Engineer: The target is a GNAT family acetyltransferase from Glaesserella parasuis: MADEQKPIFVYEDENGTVQGYAFCIYQIMQGIPALFDRKVLYIDDLCVDASQRGKKIGEKLYQYMVDFAKANACDSVTLHVWNDNQGAFRFYERLGLEPLKTLMEQKL

The starting nanobody, numbered sequentially along its chain, is: QLQLVESGGGLVQPGGSLRLSCEASGFTSSIKLRGWYRQAPGKQRELVAFIGREGLTLYADSVKGRFTISRDNAKNTVYLQMNSLRPEDTAIYYCAALAEEGDGIENYWGKGTPVTVSS

Folding the sequences together gives this model.
Amino acid sequence: MADEQKPIFVYEDENGTVQGYAFCIYQIMQGIPALFDRKVLYIDDLCVDASQRGKKIGEKLYQYMVDFAKANACDSVTLHVWNDNQGAFRFYERLGLEPLKTLMEQKL
Amino acid sequence: QLQLVESGGGLVQPGGSLRLSCEASGFTSSIKLRGWYRQAPGKQRELVAFIGREGLTLYADSVKGRFTISRDNAKNTVYLQMNSLRPEDTAIYYCAALAEEGDGIENYWGKGTPVTVSS
């Protein structure tokens, strides 16, 4: 039961070769006290084989995760993107994700 | 080069149990998922189970509740505990590993270990 809180997704070709994968975590995002908590499917890691460009594996895997999240009563799907990875940022924007918050850091 | 060596296959009666082992040697730091596939005669190879970082697991629906994947990092070994075995579990079981190499994904396979479930 506890292991189903962190689902793994794989995208396979017809021979069982994995061409993409994702590691996810169910989270409860607590809102402001006047607001309701949200159940979220957090995408902790998503990787697609670069040699399979043009096959839209990332899009297919993401859509499957969205459908899975809906089927499991999630309110949203979230993830983190590093600022220096503009390719990933544009990919997720194209899929409909929007910036939610920013983590600010001062190095010491 | 990553090498995967399976052991533990054999003949067992329906309802019985087997534990498969897969020891990895070579380079293991790039591995993201380790697990098991199986291929029955005349059928396509199918995913059985994967284990990832932090002990996260994935099971095929056909084996959920009966099979358990686990890992011993000190021995670089992944295990598949197969309980309540059925004749339809008869197959060659292949150890598998999935590694990130550069911007690609590499799939590694063992040689396979046969499992026969027969009365």
């Amino acid at each position: 039961m506890a292991d189903e809180q962190k689902p793994i997704f794989v995208y396979e070709d017809e021979n069982g070769t994995v061409q993409g994968y994702a590691f996810c975590i169910y989270q409860i995002m607590q809102g402001i006290p006047a607001l309701f908590d949200r159940k979220v499917l957090y995408i902790d890691d998503l990787c697609v084989d670069a040699s399979q460009r043009g096959k839209k594996i990332g899009e297919k895997l993401y859509q499957y995760m969205v459908d899975f999240a809906k089927a499991n009563a999630c309110d949203s799907v979230t993830l983190h993107v590093w600022n220096d990875n503009q390719g990933a940022f544009r990919f997720y924007e194209r899929l409909g994700l929007e910036p939610l918050k920013t983590l600010m850091e001062q190095k010491l | 080069q990553l090498q995967l060596v399976e052991s533990g296959g054999g003949l067992v009666q329906p309802g019985g149990s087997l534990r498969l082992s897969c020891e990895a040697s070579g380079f293991t730091s790039s591995i993201k998922l380790r697990g098991w596939y199986r291929q029955a005669p005349g059928k396509q190879r199918e995913l059985v189970a994967f284990i990832g970082r932090e002990g996260l697991t994935l099971y095929a629906d056909s084996v959920k509740g009966r099979f358990t994947i686990s890992r011993d990092n000190a021995k670089n070994t992944v295990y598949l505990q197969m309980n309540s075995l059925r004749p339809e579990d008869t197959a060659i079981y292949y150890c598998a590993a999935l590694a990130e190499e550069g911007d690609g994904i590499e799939n590694y396979w063992g040689k396979g270990t046969p499992v026969t479930v027969s009365s």

Analyst: All structures and binding outcomes here are computed predictions, not measurements.

Engineer: The first trial swaps the binder's glutamate 100 to arginine, in CDR3. The glutamate hydrogen-bonds to target Tyr21 and rests against Cys47. What happens?

Analyst: Predicted binding is essentially unchanged, so the starting design remains the current lead. Arginine still meets Cys47 but trades the hydrogen bond for a salt bridge to target Asp45, perhaps an even exchange.

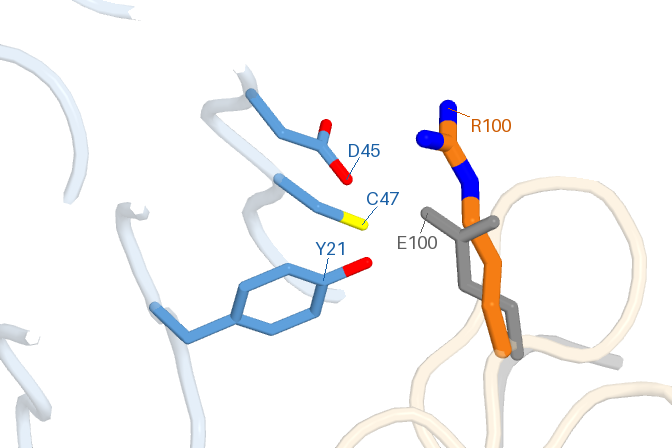
Glutamate 100 to arginine, with the old side chain gray, the new one orange, and target Tyr21, Asp45 and Cys47 blue. Throughout, dashed lines are the polar contacts of just the one model drawn; the description keeps to bonds found in a majority of the models.

Engineer: What about leucine 98 to isoleucine, where CDR3 touches target Val18?

Analyst: That is predicted to boost binding and joins the current lead. Isoleucine also touches Val18, while binder Trp109 loses contact with target Gly16. Its branching may fit better, but the contacts don't explain the gain.

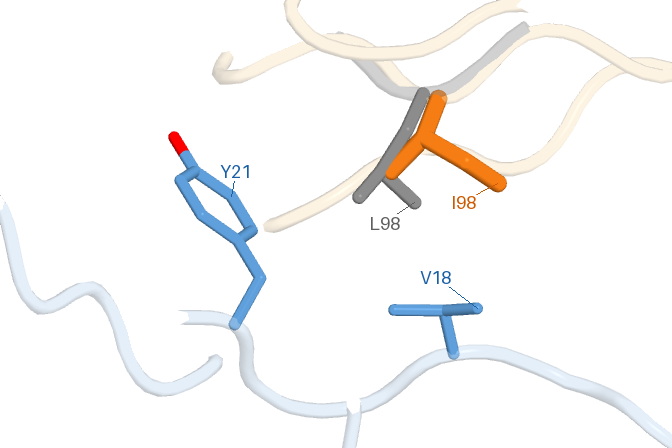
Leucine 98 to isoleucine, beside target Val18 and Tyr21.

Engineer: And glycine 52 to lysine, in CDR2? The glycine only grazes target Phe23.

Analyst: Predicted binding holds level, so glycine stays. Lysine reaches target Ile8 and Phe23, but binder Arg53 loses Phe23 and its salt bridge to target Asp44, possibly cancelling any benefit.

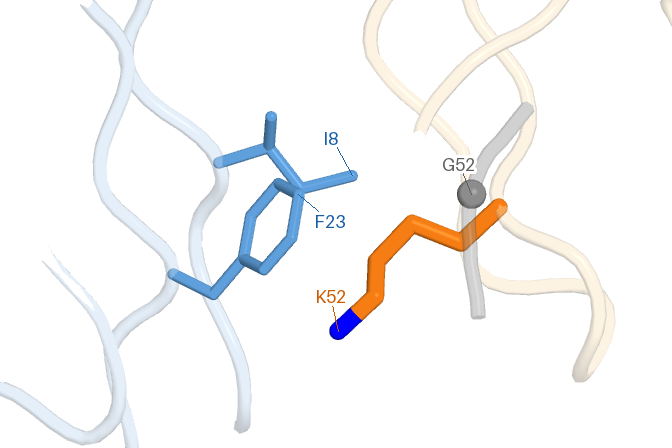
Glycine 52 to lysine, near target Ile8 and Phe23.

Engineer: In CDR1, Lys32 lies against target Tyr21. How does lysine 32 to aspartate fare?

Analyst: It is predicted to diminish binding and is dropped. Aspartate adds a hydrogen bond to Tyr21, but contacts elsewhere with target Val10 and Gly20 disappear. Its negative charge may sit poorly near target Asp45.

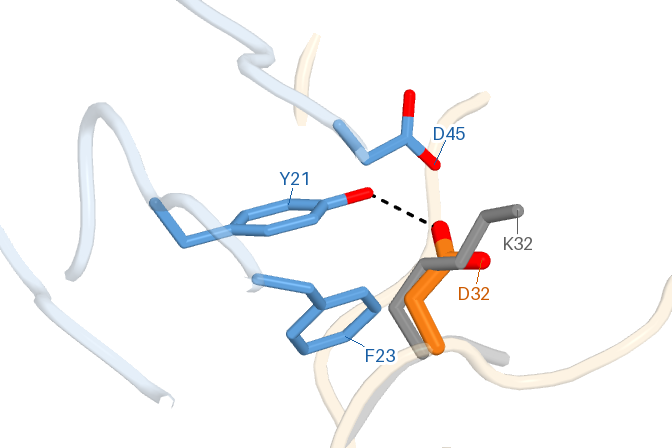
Lysine 32 to aspartate, with target Tyr21, Phe23 and Asp45.

Engineer: Next come glutamate 54 to tyrosine and isoleucine 105 to valine. CDR2's Glu54 forms a salt bridge with target Lys6, while CDR3's Ile105 nestles against target Gln19 through Tyr21 and Cys47 through Asp49.

Analyst: Together they are predicted to diminish binding, so neither stays. Tyrosine merely brushes Lys6, and the smaller valine gains target Val18 but loses Gly20 and Tyr21. Either swap could be responsible.

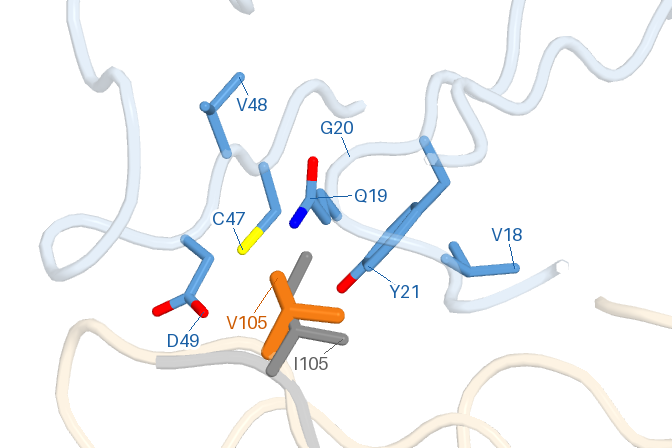
Isoleucine 105 to valine, among target Val18 through Tyr21 and Cys47 through Asp49.

Engineer: What does leucine 56 to isoleucine do? This CDR2 residue contacts target Lys6 and Ile8.

Analyst: The swap is predicted to boost binding, and the current lead takes it. Isoleucine keeps both partners, and binder Trp109 regains target Gly16. A subtle improvement in shape is plausible.

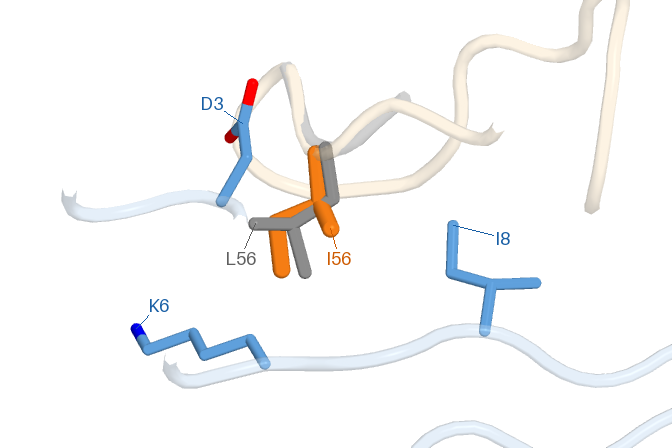
Leucine 56 to isoleucine, near target Asp3, Lys6 and Ile8.

Engineer: Next door, binder Thr57 hydrogen-bonds to target Asp3. What about threonine 57 to asparagine?

Analyst: Asparagine is predicted to diminish binding, so threonine remains. It also bonds to Asp3, leaving the decline unexplained by the contacts.

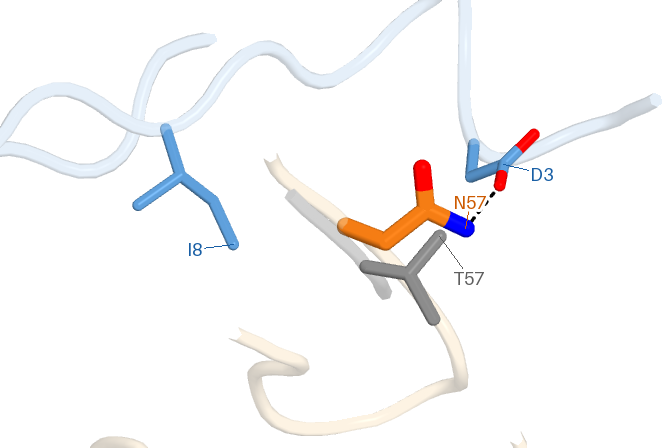
Threonine 57 to asparagine, with target Asp3 and Ile8.

Engineer: And asparagine 107 to tyrosine? This CDR3 asparagine touches target Thr17 and Val18 and hydrogen-bonds to the latter's backbone.

Analyst: That is predicted to diminish binding sharply and is discarded. No reliable bound arrangement emerges. The bulky ring may be unable to fit where the compact amide reaches the backbone.

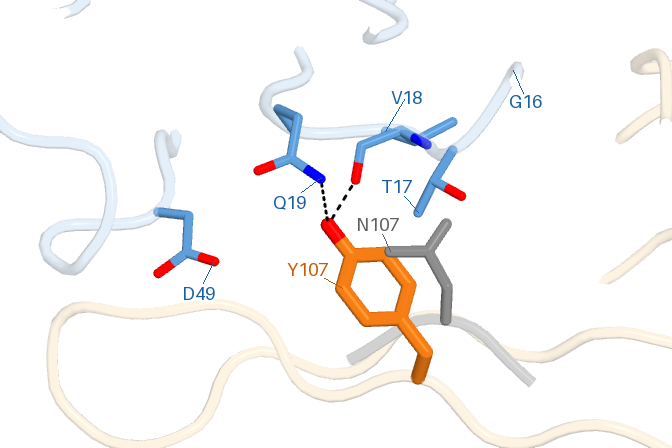
Asparagine 107 to tyrosine, beside target Gly16 through Gln19 and Asp49.

Engineer: Another trial pairs glutamate 54 to tyrosine with glycine 104 to glutamine. Glu54 has its bridge to target Lys6, and CDR3's Gly104 skims target Asp49 and Ala50.

Analyst: This pair is predicted to diminish binding and is set aside. Tyrosine finds no stable partner, and glutamine skims the same residues as glycine. The lost bridge is a likely cause, though this trial doesn't isolate it.

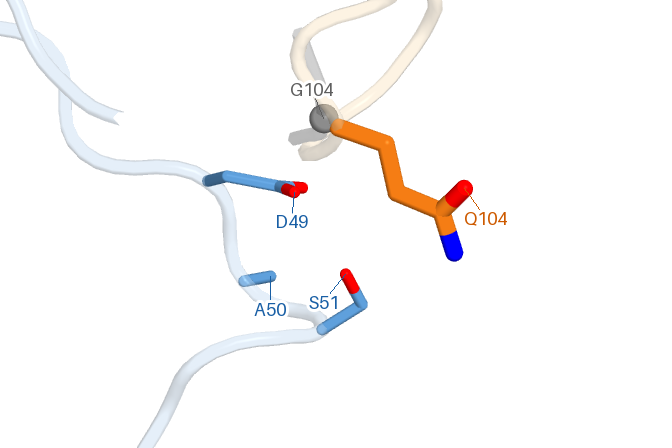
Glycine 104 to glutamine, near target Asp49, Ala50 and Ser51.

Engineer: What about glutamate 54 to threonine alone, again opposite target Lys6?

Analyst: It too is predicted to diminish binding, so glutamate stays. Threonine makes no lasting contact, binder Arg53 lets go of target Phe23 and Asp44, and binder Leu58 leaves target Ile8. Every variant lacking Glu54 fares worse, suggesting that its charge pairing matters.

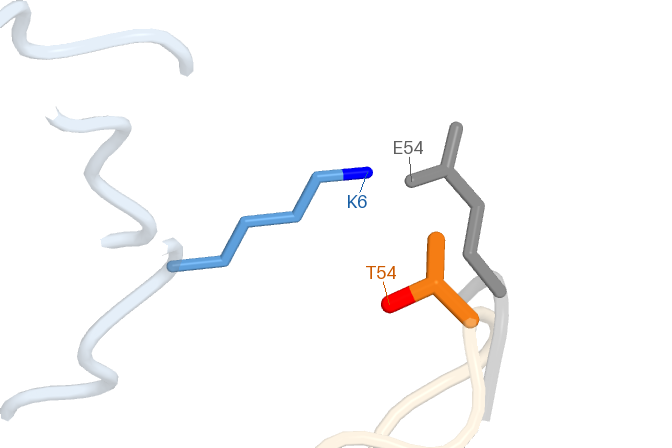
Glutamate 54 to threonine, with target Lys6.

Engineer: Now isoleucine 56 to glutamine comes with glycine 104 to aspartate. The isoleucine meets target Lys6 and Ile8, and the glycine lightly touches target Asp49 and Ala50.

Analyst: The combination is predicted to boost binding, and both enter the current lead. Glutamine keeps Lys6 and Ile8 and adds target Phe23. Aspartate sits near the like-charged Asp49, binder Arg53 loses its target contacts, and binder Asp103 stops packing against Ala50. Glutamine's longer reach may outweigh these costs, but neither swap can be credited alone.

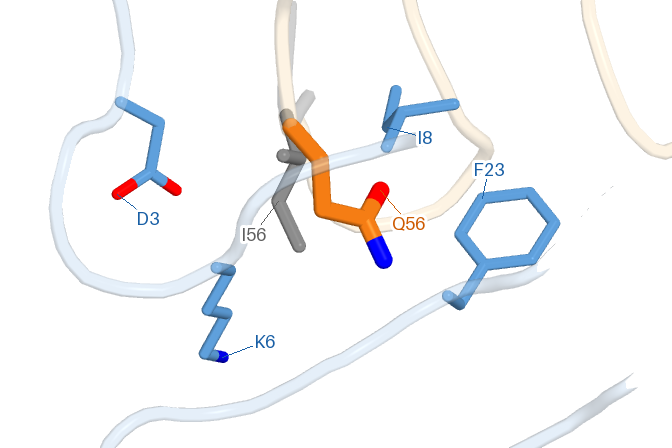
Isoleucine 56 to glutamine, among target Asp3, Lys6, Ile8 and Phe23.

Engineer: How about leucine 33 to phenylalanine with threonine 57 to leucine? CDR1's Leu33 rests on target Ile8 and Phe23, and Thr57 bonds to target Asp3's backbone.

Analyst: Predicted binding is about the same, so neither is kept. Phenylalanine adds target Val10 and Tyr21, while Leu57 touches target Glu4 and forms backbone bonds with Lys6 and Ile8. However, binder Phe50 loses target Val10 and Val18, so contact seems mainly redistributed.

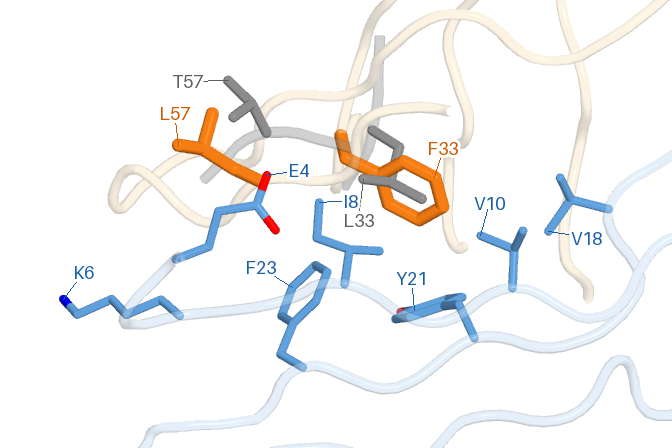
Leucine 33 to phenylalanine and threonine 57 to leucine, with target Glu4, Lys6, Ile8, Val10, Val18, Tyr21 and Phe23.

Engineer: Binder Asp104 sits near target Asp49. What does aspartate 104 to lysine do?

Analyst: It leaves predicted binding much as it is, and aspartate stays. Lysine only brushes target Asp49, Ala50 and Ser51, suggesting that charge matters little here.

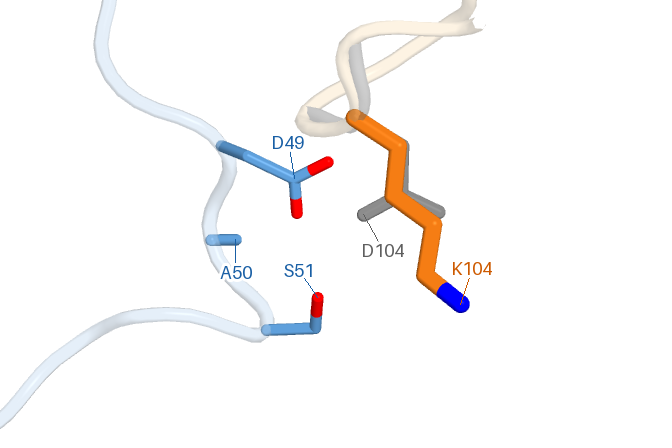
Aspartate 104 to lysine, near target Asp49, Ala50 and Ser51.

Engineer: In the current lead, Lys32 contacts target Tyr21 and Phe23 and forms a salt bridge with Asp45. What about lysine 32 to phenylalanine?

Analyst: Phenylalanine is predicted to diminish binding and is dropped. It retains only Tyr21, which loses its hydrogen bond to binder Glu100. A rigid ring may fit this spot poorly.

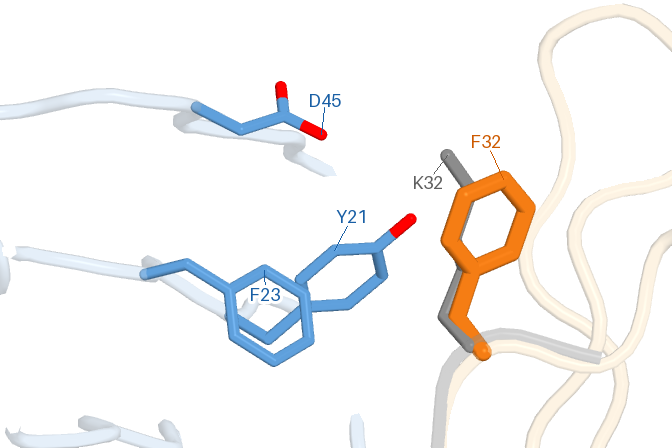
Lysine 32 to phenylalanine, beside target Tyr21, Phe23 and Asp45.

Engineer: And lysine 32 to isoleucine, starting from those same contacts?

Analyst: No clear change in binding is predicted, so lysine remains. Isoleucine touches both target rings without the salt bridge, suggesting that aliphatic packing can suffice.

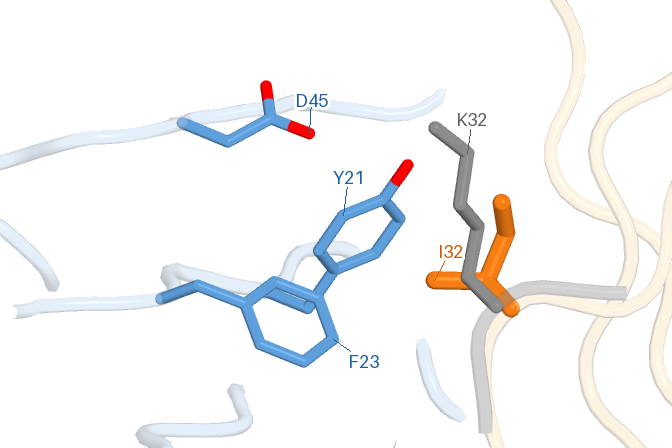
Lysine 32 to isoleucine, with target Tyr21, Phe23 and Asp45.

Engineer: What about leucine 33 to asparagine with phenylalanine 50 to leucine? Leu33 covers target Ile8 and Phe23, and CDR2's Phe50 covers target Val10 and Val18.

Analyst: These are predicted to diminish binding greatly, and neither is kept. No dependable placement of the binder emerges. Adding polarity and removing bulk probably undermine the hydrophobic packing, though each swap's share is unknown.

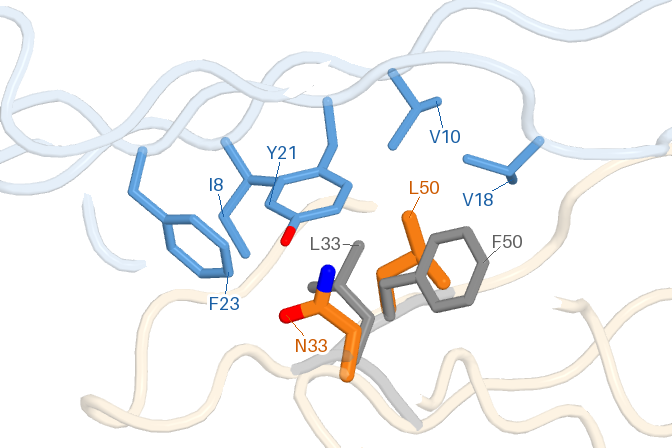
Leucine 33 to asparagine and phenylalanine 50 to leucine, overlaid on the earlier design's pose beside target Ile8, Val10, Val18, Tyr21 and Phe23.

Engineer: Which design is best overall?

Analyst: The current lead, carrying leucine 56 to glutamine, leucine 98 to isoleucine and glycine 104 to aspartate: QLQLVESGGGLVQPGGSLRLSCEASGFTSSIKLRGWYRQAPGKQRELVAFIGREGQTLYADSVKGRFTISRDNAKNTVYLQMNSLRPEDTAIYYCAAIAEEGDDIENYWGKGTPVTVSS

Together these swaps are predicted to boost binding greatly over the start, with moderate confidence in the modelled interface.

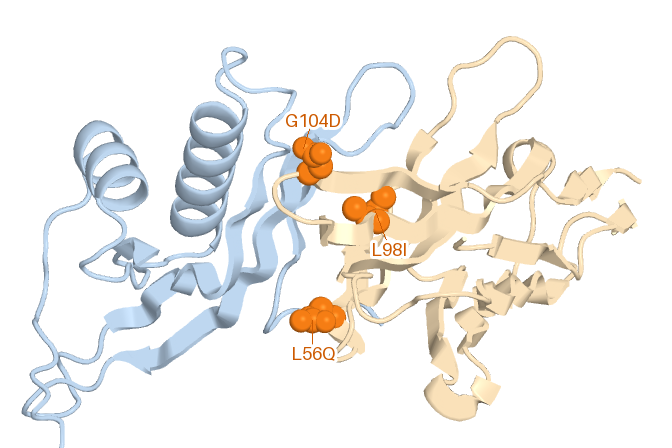
The whole final complex, with the target pale blue, the binder pale orange and side chains that differ from the start as orange spheres.

Engineer: So what does this target want from a binder?

Analyst: The predictions favor hydrophobic cover over its strands: binder Leu33, Phe50, Leu58 and Ile98 across target Ile8, Val10, Val18 and Phe23, and binder Ile105 against target Tyr21 and Cys47. Around that, they favor Glu54 pairing with target Lys6, and compact Thr57 and Asn107 bonding to the target's backbone. At binder position 56, isoleucine outperforms leucine, and glutamine does better still when accompanied by Asp104. Position 32 accepts lysine or isoleucine, and 104 tolerates either charge.

They disfavor aspartate or phenylalanine at 32, losing the acid at 54, asparagine at 57 and, most strongly, tyrosine at 107 or a polar 33 combined with a smaller 50.